Target, a glutaredoxin-like protein from an unclassified Coemansia: MVAKRGAQRLMLTMFTHNRCQLCVHAKEALEHVRQQIPFDIKEVDIRKPGNEAWFEEYKHDVPVIHVNDEFLLWHRVDVAETVAKLQKIQESGSGQQSSAGPGDTRE

Starting nanobody (VHH), numbered sequentially along the chain: EVQLVESGGGVVQPGGSLRLSCVASRIILSDDGMAWYRQTPGNQRDWLATIFDKNDTLYADSVKGRFTVSRDNAKNTVYLQMNSLRPEDTALYYCRDGRTTYWGQGTLVTVSS

This is the structural model for those sequences.
């Protein structure tokens, strides 16, 4: 396993609301994922005042989970698949090809 | 732009069966799961079922035991088998994947004698 010194932790956002049956199962599954790969998580209640844009986008889709502000999955968290997806994202975030050339300085 | 095309709707008597199809571009079908929804006039779309890779399935309580979702990855197609149909199942039926925000035109199912 490649060491990931200085790598930012994975930040998950779970879009949810309090009448979401599938969201309960997804939270439970995320606890199992966290046992295998560390991440931070924030819940966004799409019905809370101030989240009207998220409500319009996801009112039919919850639970929706993003990682580092990009879509990861919806409706169900499969533990093994989610661990694999998060590991791949961490590897990509390491920046194997982080720059195309040496310092091309722009003003 | 993602295109999802629903088909297979029609008129059927109560107690009958229909099989709906959702054909997607080959870009999306296998990674994020595909879901079926339905909508009657003046109401929000209701989620019915979702199928993921490896045939993991979820169903809304209202359709458990009557509806079955399945997939054929070679054809980029998801199916909704609808059995024991009731008049209240009359609706436009839609499919969608988790990454798209677009709705297709849907396929109309009418359950009446």
């Amino acid at each position: 396993m490649v060491a990931k010194r200085g790598a930012q932790r994975l930040m998950l956002t779970m879009f949810t609301h309090n009448r979401c049956q599938l969201c309960v199962h997804a939270k439970e599954a995320l606890e199992h994922v966290r046992q295998q790969i560390p991440f931070d998580i924030k819940e966004v209640d799409i019905r809370k005042p101030g989240n009207e844009a998220w409500f319009e986008e996801y009112k039919h889709d919850v639970p929706v989970i993003h990682v580092n502000d990009e879509f990861l999955l919806w409706h169900r968290v499969d533990v093994a698949e989610t661990v694999a997806k998060l590991q791949k994202i961490q590897e990509s975030g390491s920046g194997q090809q982080s720059s195309a050339g040496p310092g091309d300085t722009r003003e | 732009e993602v295109q999802l095309v629903e088909s297979g709707g029609g008129v059927v008597q109560p107690g009958g069966s229909l099989r709906l199809s959702c054909v997607a571009s080959r870009i999306i079908l296998s990674d994020d799961g595909m879901a079926w929804y339905r909508q009657t006039p003046g109401n929000q779309r209701d989620w019915l079922a979702t199928i993921f890779d490896k045939n993991d399935t979820l169903y809304a309580d209202s359709v458990k035991g009557r509806f079955t979702v399945s997939r054929d990855n070679a054809k980029n197609t998801v199916y909704l088998q609808m059995n024991s149909l009731r008049p209240e199942d009359t609706a436009l039926y839609y499919c969608r994947d988790g990454r798209t925000t677009y709705w297709g035109q849907g396929t109309l199912v009418t359950v009446s004698s």

All structures and binding outcomes described here come from computation, not measurement.

## Design 1: T101R

T101, in the binder's CDR3 loop, makes no lasting contact with the target. With arginine in its place, the design scores far above the starting sequence and becomes the template for further swaps. R101 forms salt bridges with target E57 and D61 and rests against Y58, while binder R99 loses contact with target F71. The long, positive side chain probably helps by reaching an acidic patch that threonine cannot.

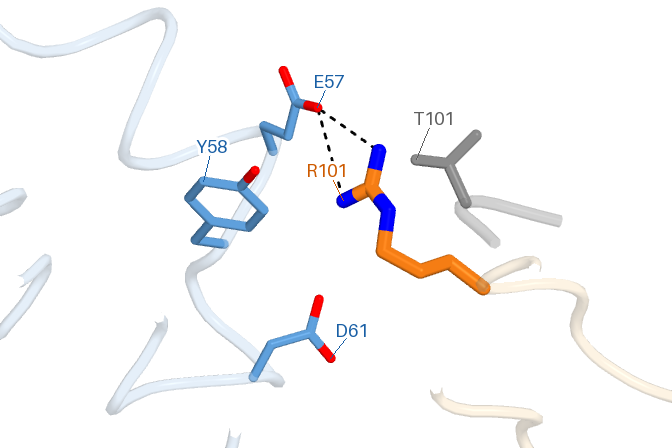
T101R with target E57, Y58 and D61, showing the old side chain in gray, the new one in orange and target residues in blue. The close-ups each come from a single predicted structure, whose polar contacts are dashed; the description keeps to bonds found in a majority of the models.

## Design 2: D32V+R96N

In CDR1, D32 makes a backbone hydrogen bond to target W74 and a salt bridge with K85. In CDR3, R96 pairs with target D61 and lies against W74. The double swap scores far below the template, and no reliable binding arrangement emerges. Removing two charge pairs is a plausible cause, although their effects cannot be separated here.

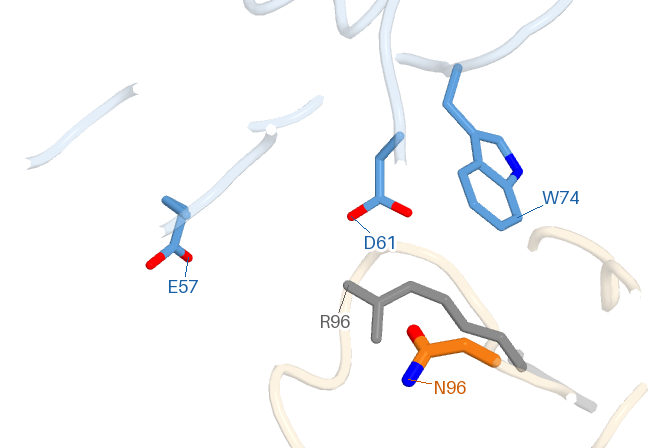
R96N with target E57, D61 and W74.

## Design 3: F52Y+R101F

F52 in CDR2 leans on target R76, while binder R101 engages target E57, Y58 and D61. This design scores far below the template. The binder shifts: Y52 keeps the contact with target R76 and hydrogen-bonds to the backbone of W74 and R76, and binder F101 meets target D61, F71 and W74. Framework R45 also gains a backbone hydrogen bond to target H60. These additions apparently cannot offset the lost salt bridges, though the tyrosine may carry its own cost.

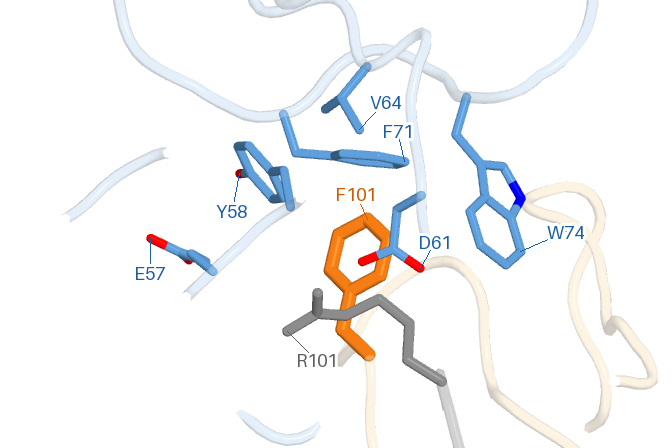
R101F among target E57, Y58, D61, V64, F71 and W74.

## Design 4: G33L+F52D

G33 in CDR1 only grazes target W74, and binder F52 lies against target R76. Changing both gives a design that scores far below the template, with no dependable model of the complex. Leucine may crowd the target tryptophan, and aspartate, despite a charge suited to arginine, gives up a broad aromatic surface.

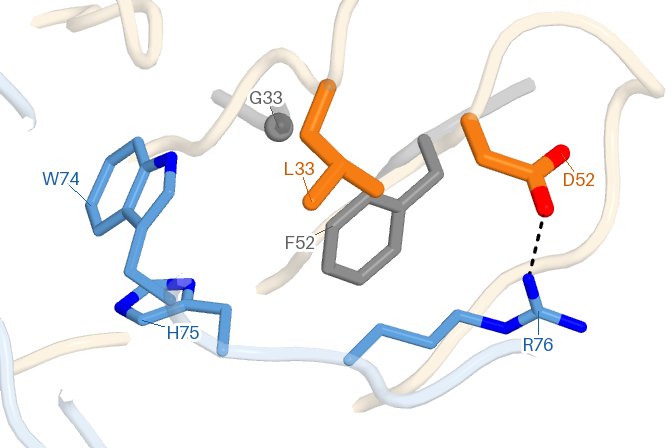
G33L and F52D near target W74, H75 and R76.

## Design 5: F52W+D56W

Both of these CDR2 residues touch target R76, and D56 also forms a salt bridge with it. The pair of tryptophans scores below the template. W52 contacts target H75 and R76, W56 spreads over target R76, D78 and E81, and binder L58 loses touch with target H75. Extra aromatic surface seems a poor exchange for a salt bridge on such a charged patch.

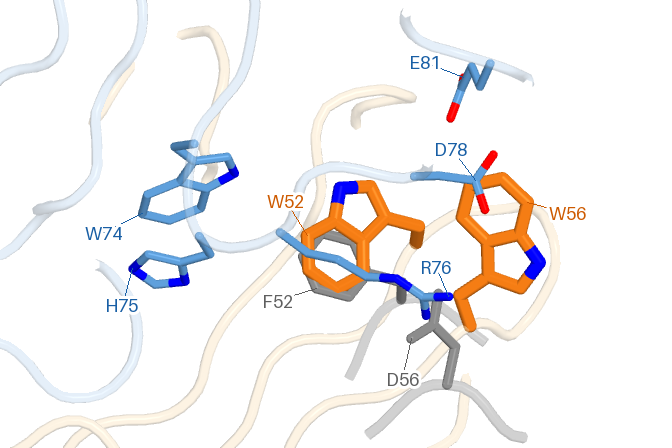
F52W and D56W with target W74, H75, R76, D78 and E81.

## Design 6: D32F+R96I

Hydrophobic residues replace binder D32 and R96, which pair with target K85 and D61, respectively, and both contact W74. The result scores far below the template and cannot be placed on the target with confidence. As in design 2, the likely problem is that neither replacement offers a complementary charge.

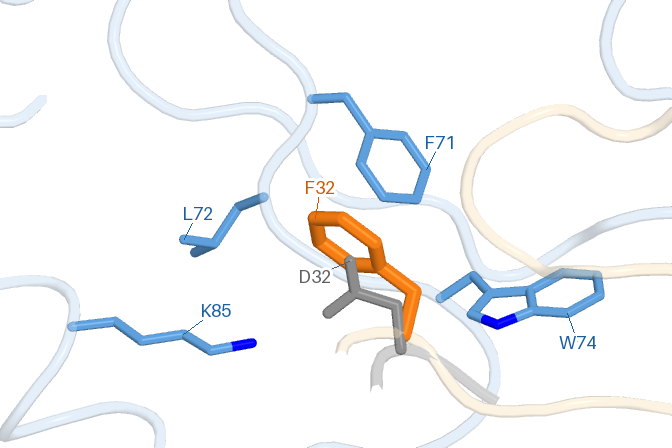
D32F with target F71, L72, W74 and K85.

## Design 7: A35L

The methyl group of A35, in CDR1, sits against target W74. Leucine here scores far below the template. No reliable complex is predicted, so there are no contacts to explain the drop. One possibility is that the larger side chain fits poorly with the surrounding binder residues as they stand.

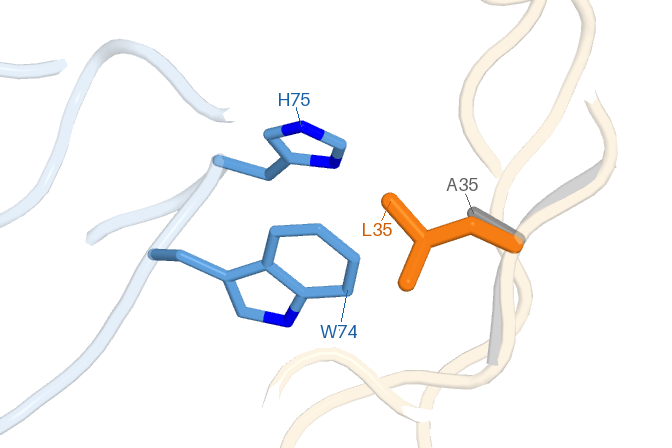
A35L overlaid on the template's pose, beside target W74 and H75.

## Design 8: D56Q+G98T

Binder D56 forms its salt bridge with target R76, and G98 in CDR3 lightly brushes target F71 and W74. Together the swaps score far below the template. Q56 still touches target R76 but without the charge pairing, T98 contacts target W74, and binder K54 gains a salt bridge with target E81. Losing the acid may outweigh these gains, or the branched threonine may strain a loop that held glycine.

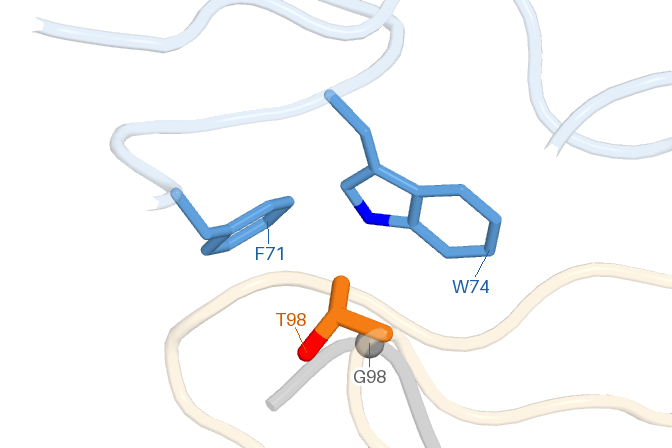
G98T beside target F71 and W74.

## Design 9: K54G+R101K

K54 in CDR2 has no consistent target partner, whereas binder R101 bridges target E57 and D61 and touches Y58. This design scores below the template. G54 likewise makes no stable contact, and K101 retains only target E57. Lysine's single amino group probably spans the two acids less well than arginine's broad guanidinium group, although an effect of the glycine cannot be excluded.

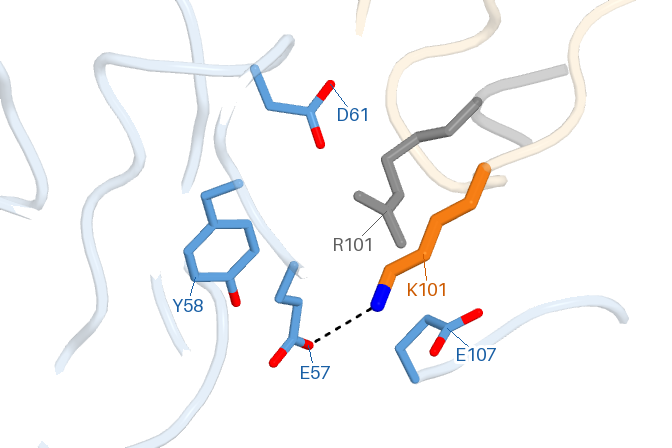
R101K with target E57, Y58, D61 and E107.

## Design 10: A35L+G98L

Leucines replace two small binder residues: A35, which touches target W74, and G98, which skims target F71 and W74. The combination scores above the template and takes its place, carrying T101R forward.

Both leucines press against target W74 and H75, and L98 adds a backbone hydrogen bond to W74. Binder Q44 and F52 gain contacts with target F55 and H75, respectively, and binder R45 makes a backbone hydrogen bond to target H60. Binder D32 loses its hydrogen bond to target W74, and binder L58 its contact with target H75. Because A35L alone scores far below the same template, its effect depends on position 98. The leucines may form a joint hydrophobic surface that seats the target's rings differently, but G98L is not tested alone.

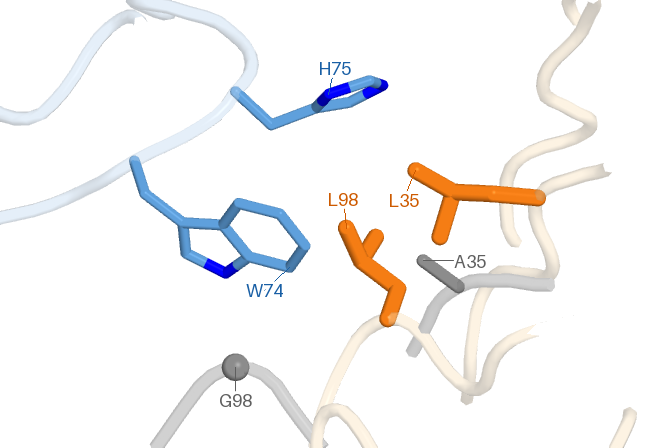
A35L and G98L with target W74 and H75.

## Design 11: T50L+D56Q

In the new template's CDR2, T50 hydrogen-bonds to target H75 and D56 pairs with target R76. Swapping both yields a design that scores far below the template and has no trustworthy predicted pose. Leucine lacks the hydroxyl and glutamine lacks the charge, so two neighboring polar anchors are probably lost together.

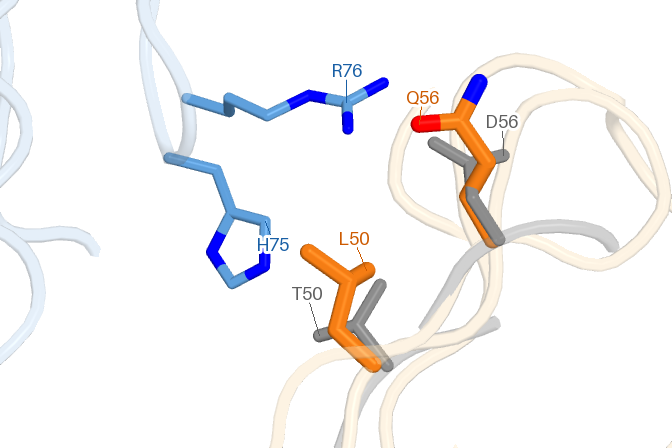
T50L and D56Q overlaid on the template's pose, with target H75 and R76.

## Design 12: R96V

Binder R96 now hydrogen-bonds to the backbone of target H60, as well as pairing with D61 and lying against W74. Valine scores far below the template. It keeps only a glancing contact with target W74, and binder R101 loses a contact it has in this template with target F71. This single swap shows that R96 matters in its own right, presumably through both reach and charge.

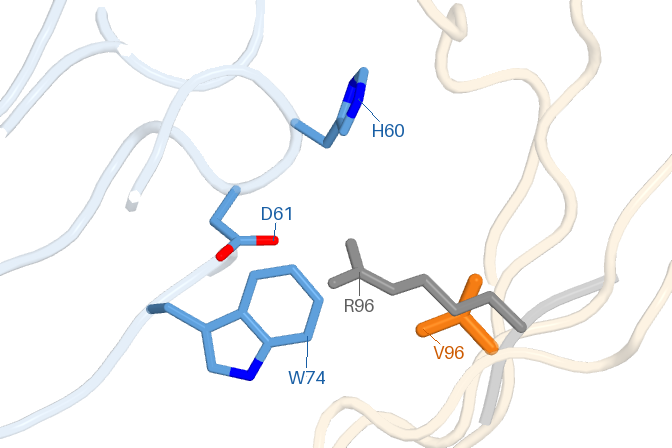
R96V with target H60, D61 and W74.

## Design 13: T50Y

Tyrosine replaces binder T50, the hydrogen-bond partner of target H75. The design scores far below the template, and its placement on the target is unresolved. Tyrosine has a hydroxyl too, but holds it much farther out on a bulky ring. Taken with design 11, this suggests that the position needs a side chain both small and polar.

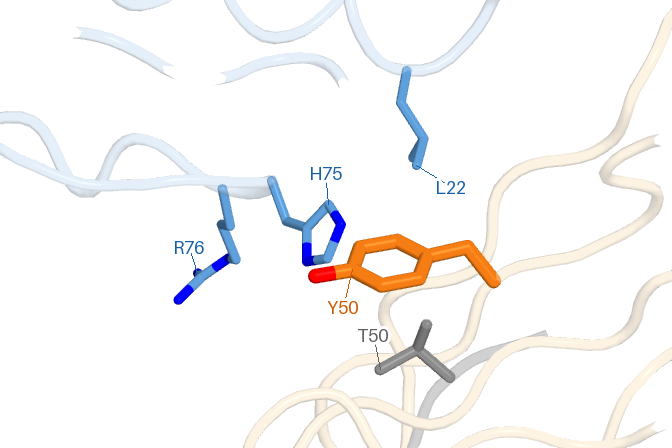
T50Y near target L22, H75 and R76.

## Design 14: L29S+L35A

In CDR1, L29 has no persistent target contact, while L35 rests on target W74 and H75. With serine at 29 and alanine restored at 35, the design scores far below the template and gives no convincing complex. Breaking up the binder's L35 and L98 pair is a likely reason, though L29 could also support the shape of its loop.

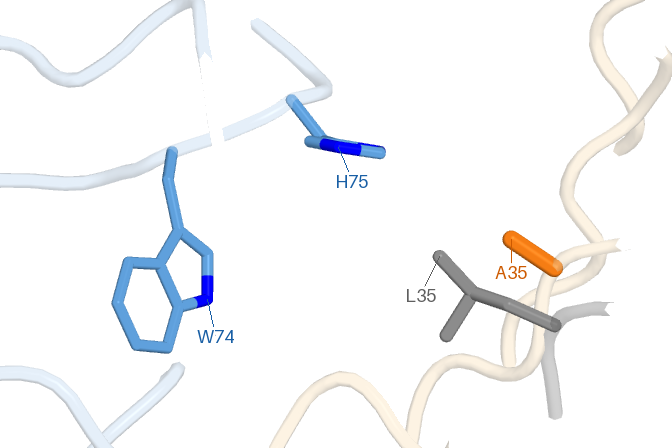
L35A beside target W74 and H75.

## Design 15: D56W+R101F

Binder D56 pairs with target R76. In this template, binder R101 pairs with target D61 and lies against F71 and W74. Aromatic residues at both positions score far below the template, and no pose is predicted with confidence. In line with designs 3 and 5, rings appear unable to stand in for these salt bridges.

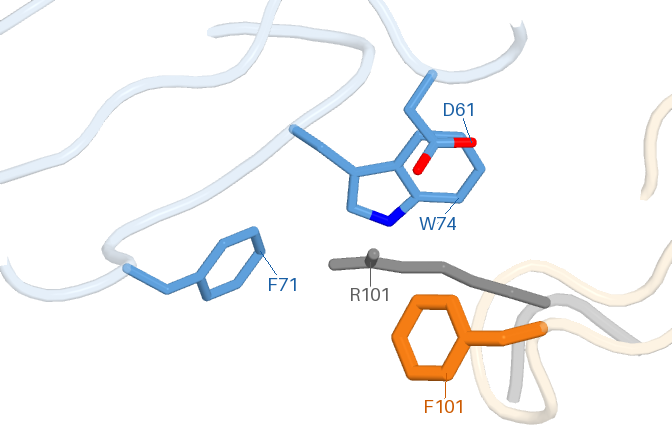
R101F overlaid on the template's pose, with target D61, F71 and W74.

## Design 16: R96N

Asparagine alone replaces binder R96, which contacts target H60, D61 and W74. This design scores far below the template, with no reliable bound arrangement. Asparagine can form hydrogen bonds but is short and neutral, so polarity by itself seems insufficient here.

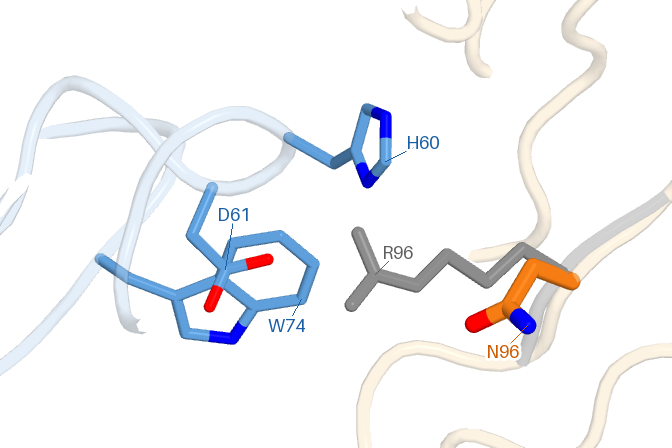
R96N overlaid on the template's pose, with target H60, D61 and W74.

## What the predictions favor

The best design overall is design 10, which carries A35L+G98L+T101R, scores far above the starting nanobody and has a confidently predicted interface.

Its sequence: EVQLVESGGGVVQPGGSLRLSCVASRIILSDDGMLWYRQTPGNQRDWLATIFDKNDTLYADSVKGRFTVSRDNAKNTVYLQMNSLRPEDTALYYCRDLRTRYWGQGTLVTVSS

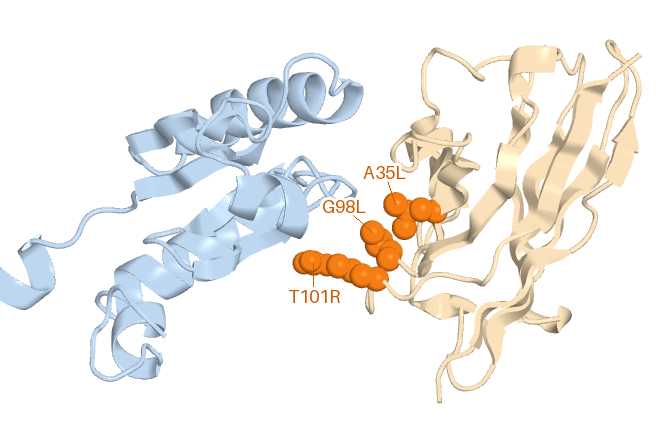
The whole final complex, with the target in pale blue, the binder in pale orange and the side chains of A35L, G98L and T101R as orange spheres.

The predictions favor long, positive side chains facing target D61, supplied by binder R96 and R101. Single swaps support both arginines, which also lie against target W74. The target's W74 and H75 loop is best matched by hydrophobic side chains at binder positions 35 and 98, with the two leucines introduced together. In CDR2, the favored residues are a small hydrogen-bonding T50 for target H75, an aromatic F52 for target H75 and R76, and an acidic D56 for target R76. The evidence for positions 52 and 56 comes only from combined swaps.

Binder residues left unvaried complete the modelled interface: Y37, R45 and W103 meet target H60, Q44 meets target F55 and K59, and W47 meets target L22 and H75. The binder's own Y59 and D61 make backbone hydrogen bonds to target Q21.

The predictions disfavor short, neutral residues at binder position 96, bulk at position 50, leucine at 35 without its partner at 98, and trading salt bridges for aromatic surface. Added bulk fares best here when it fits around target W74 and H75 and leaves the charge pairs with target D61 and R76 intact.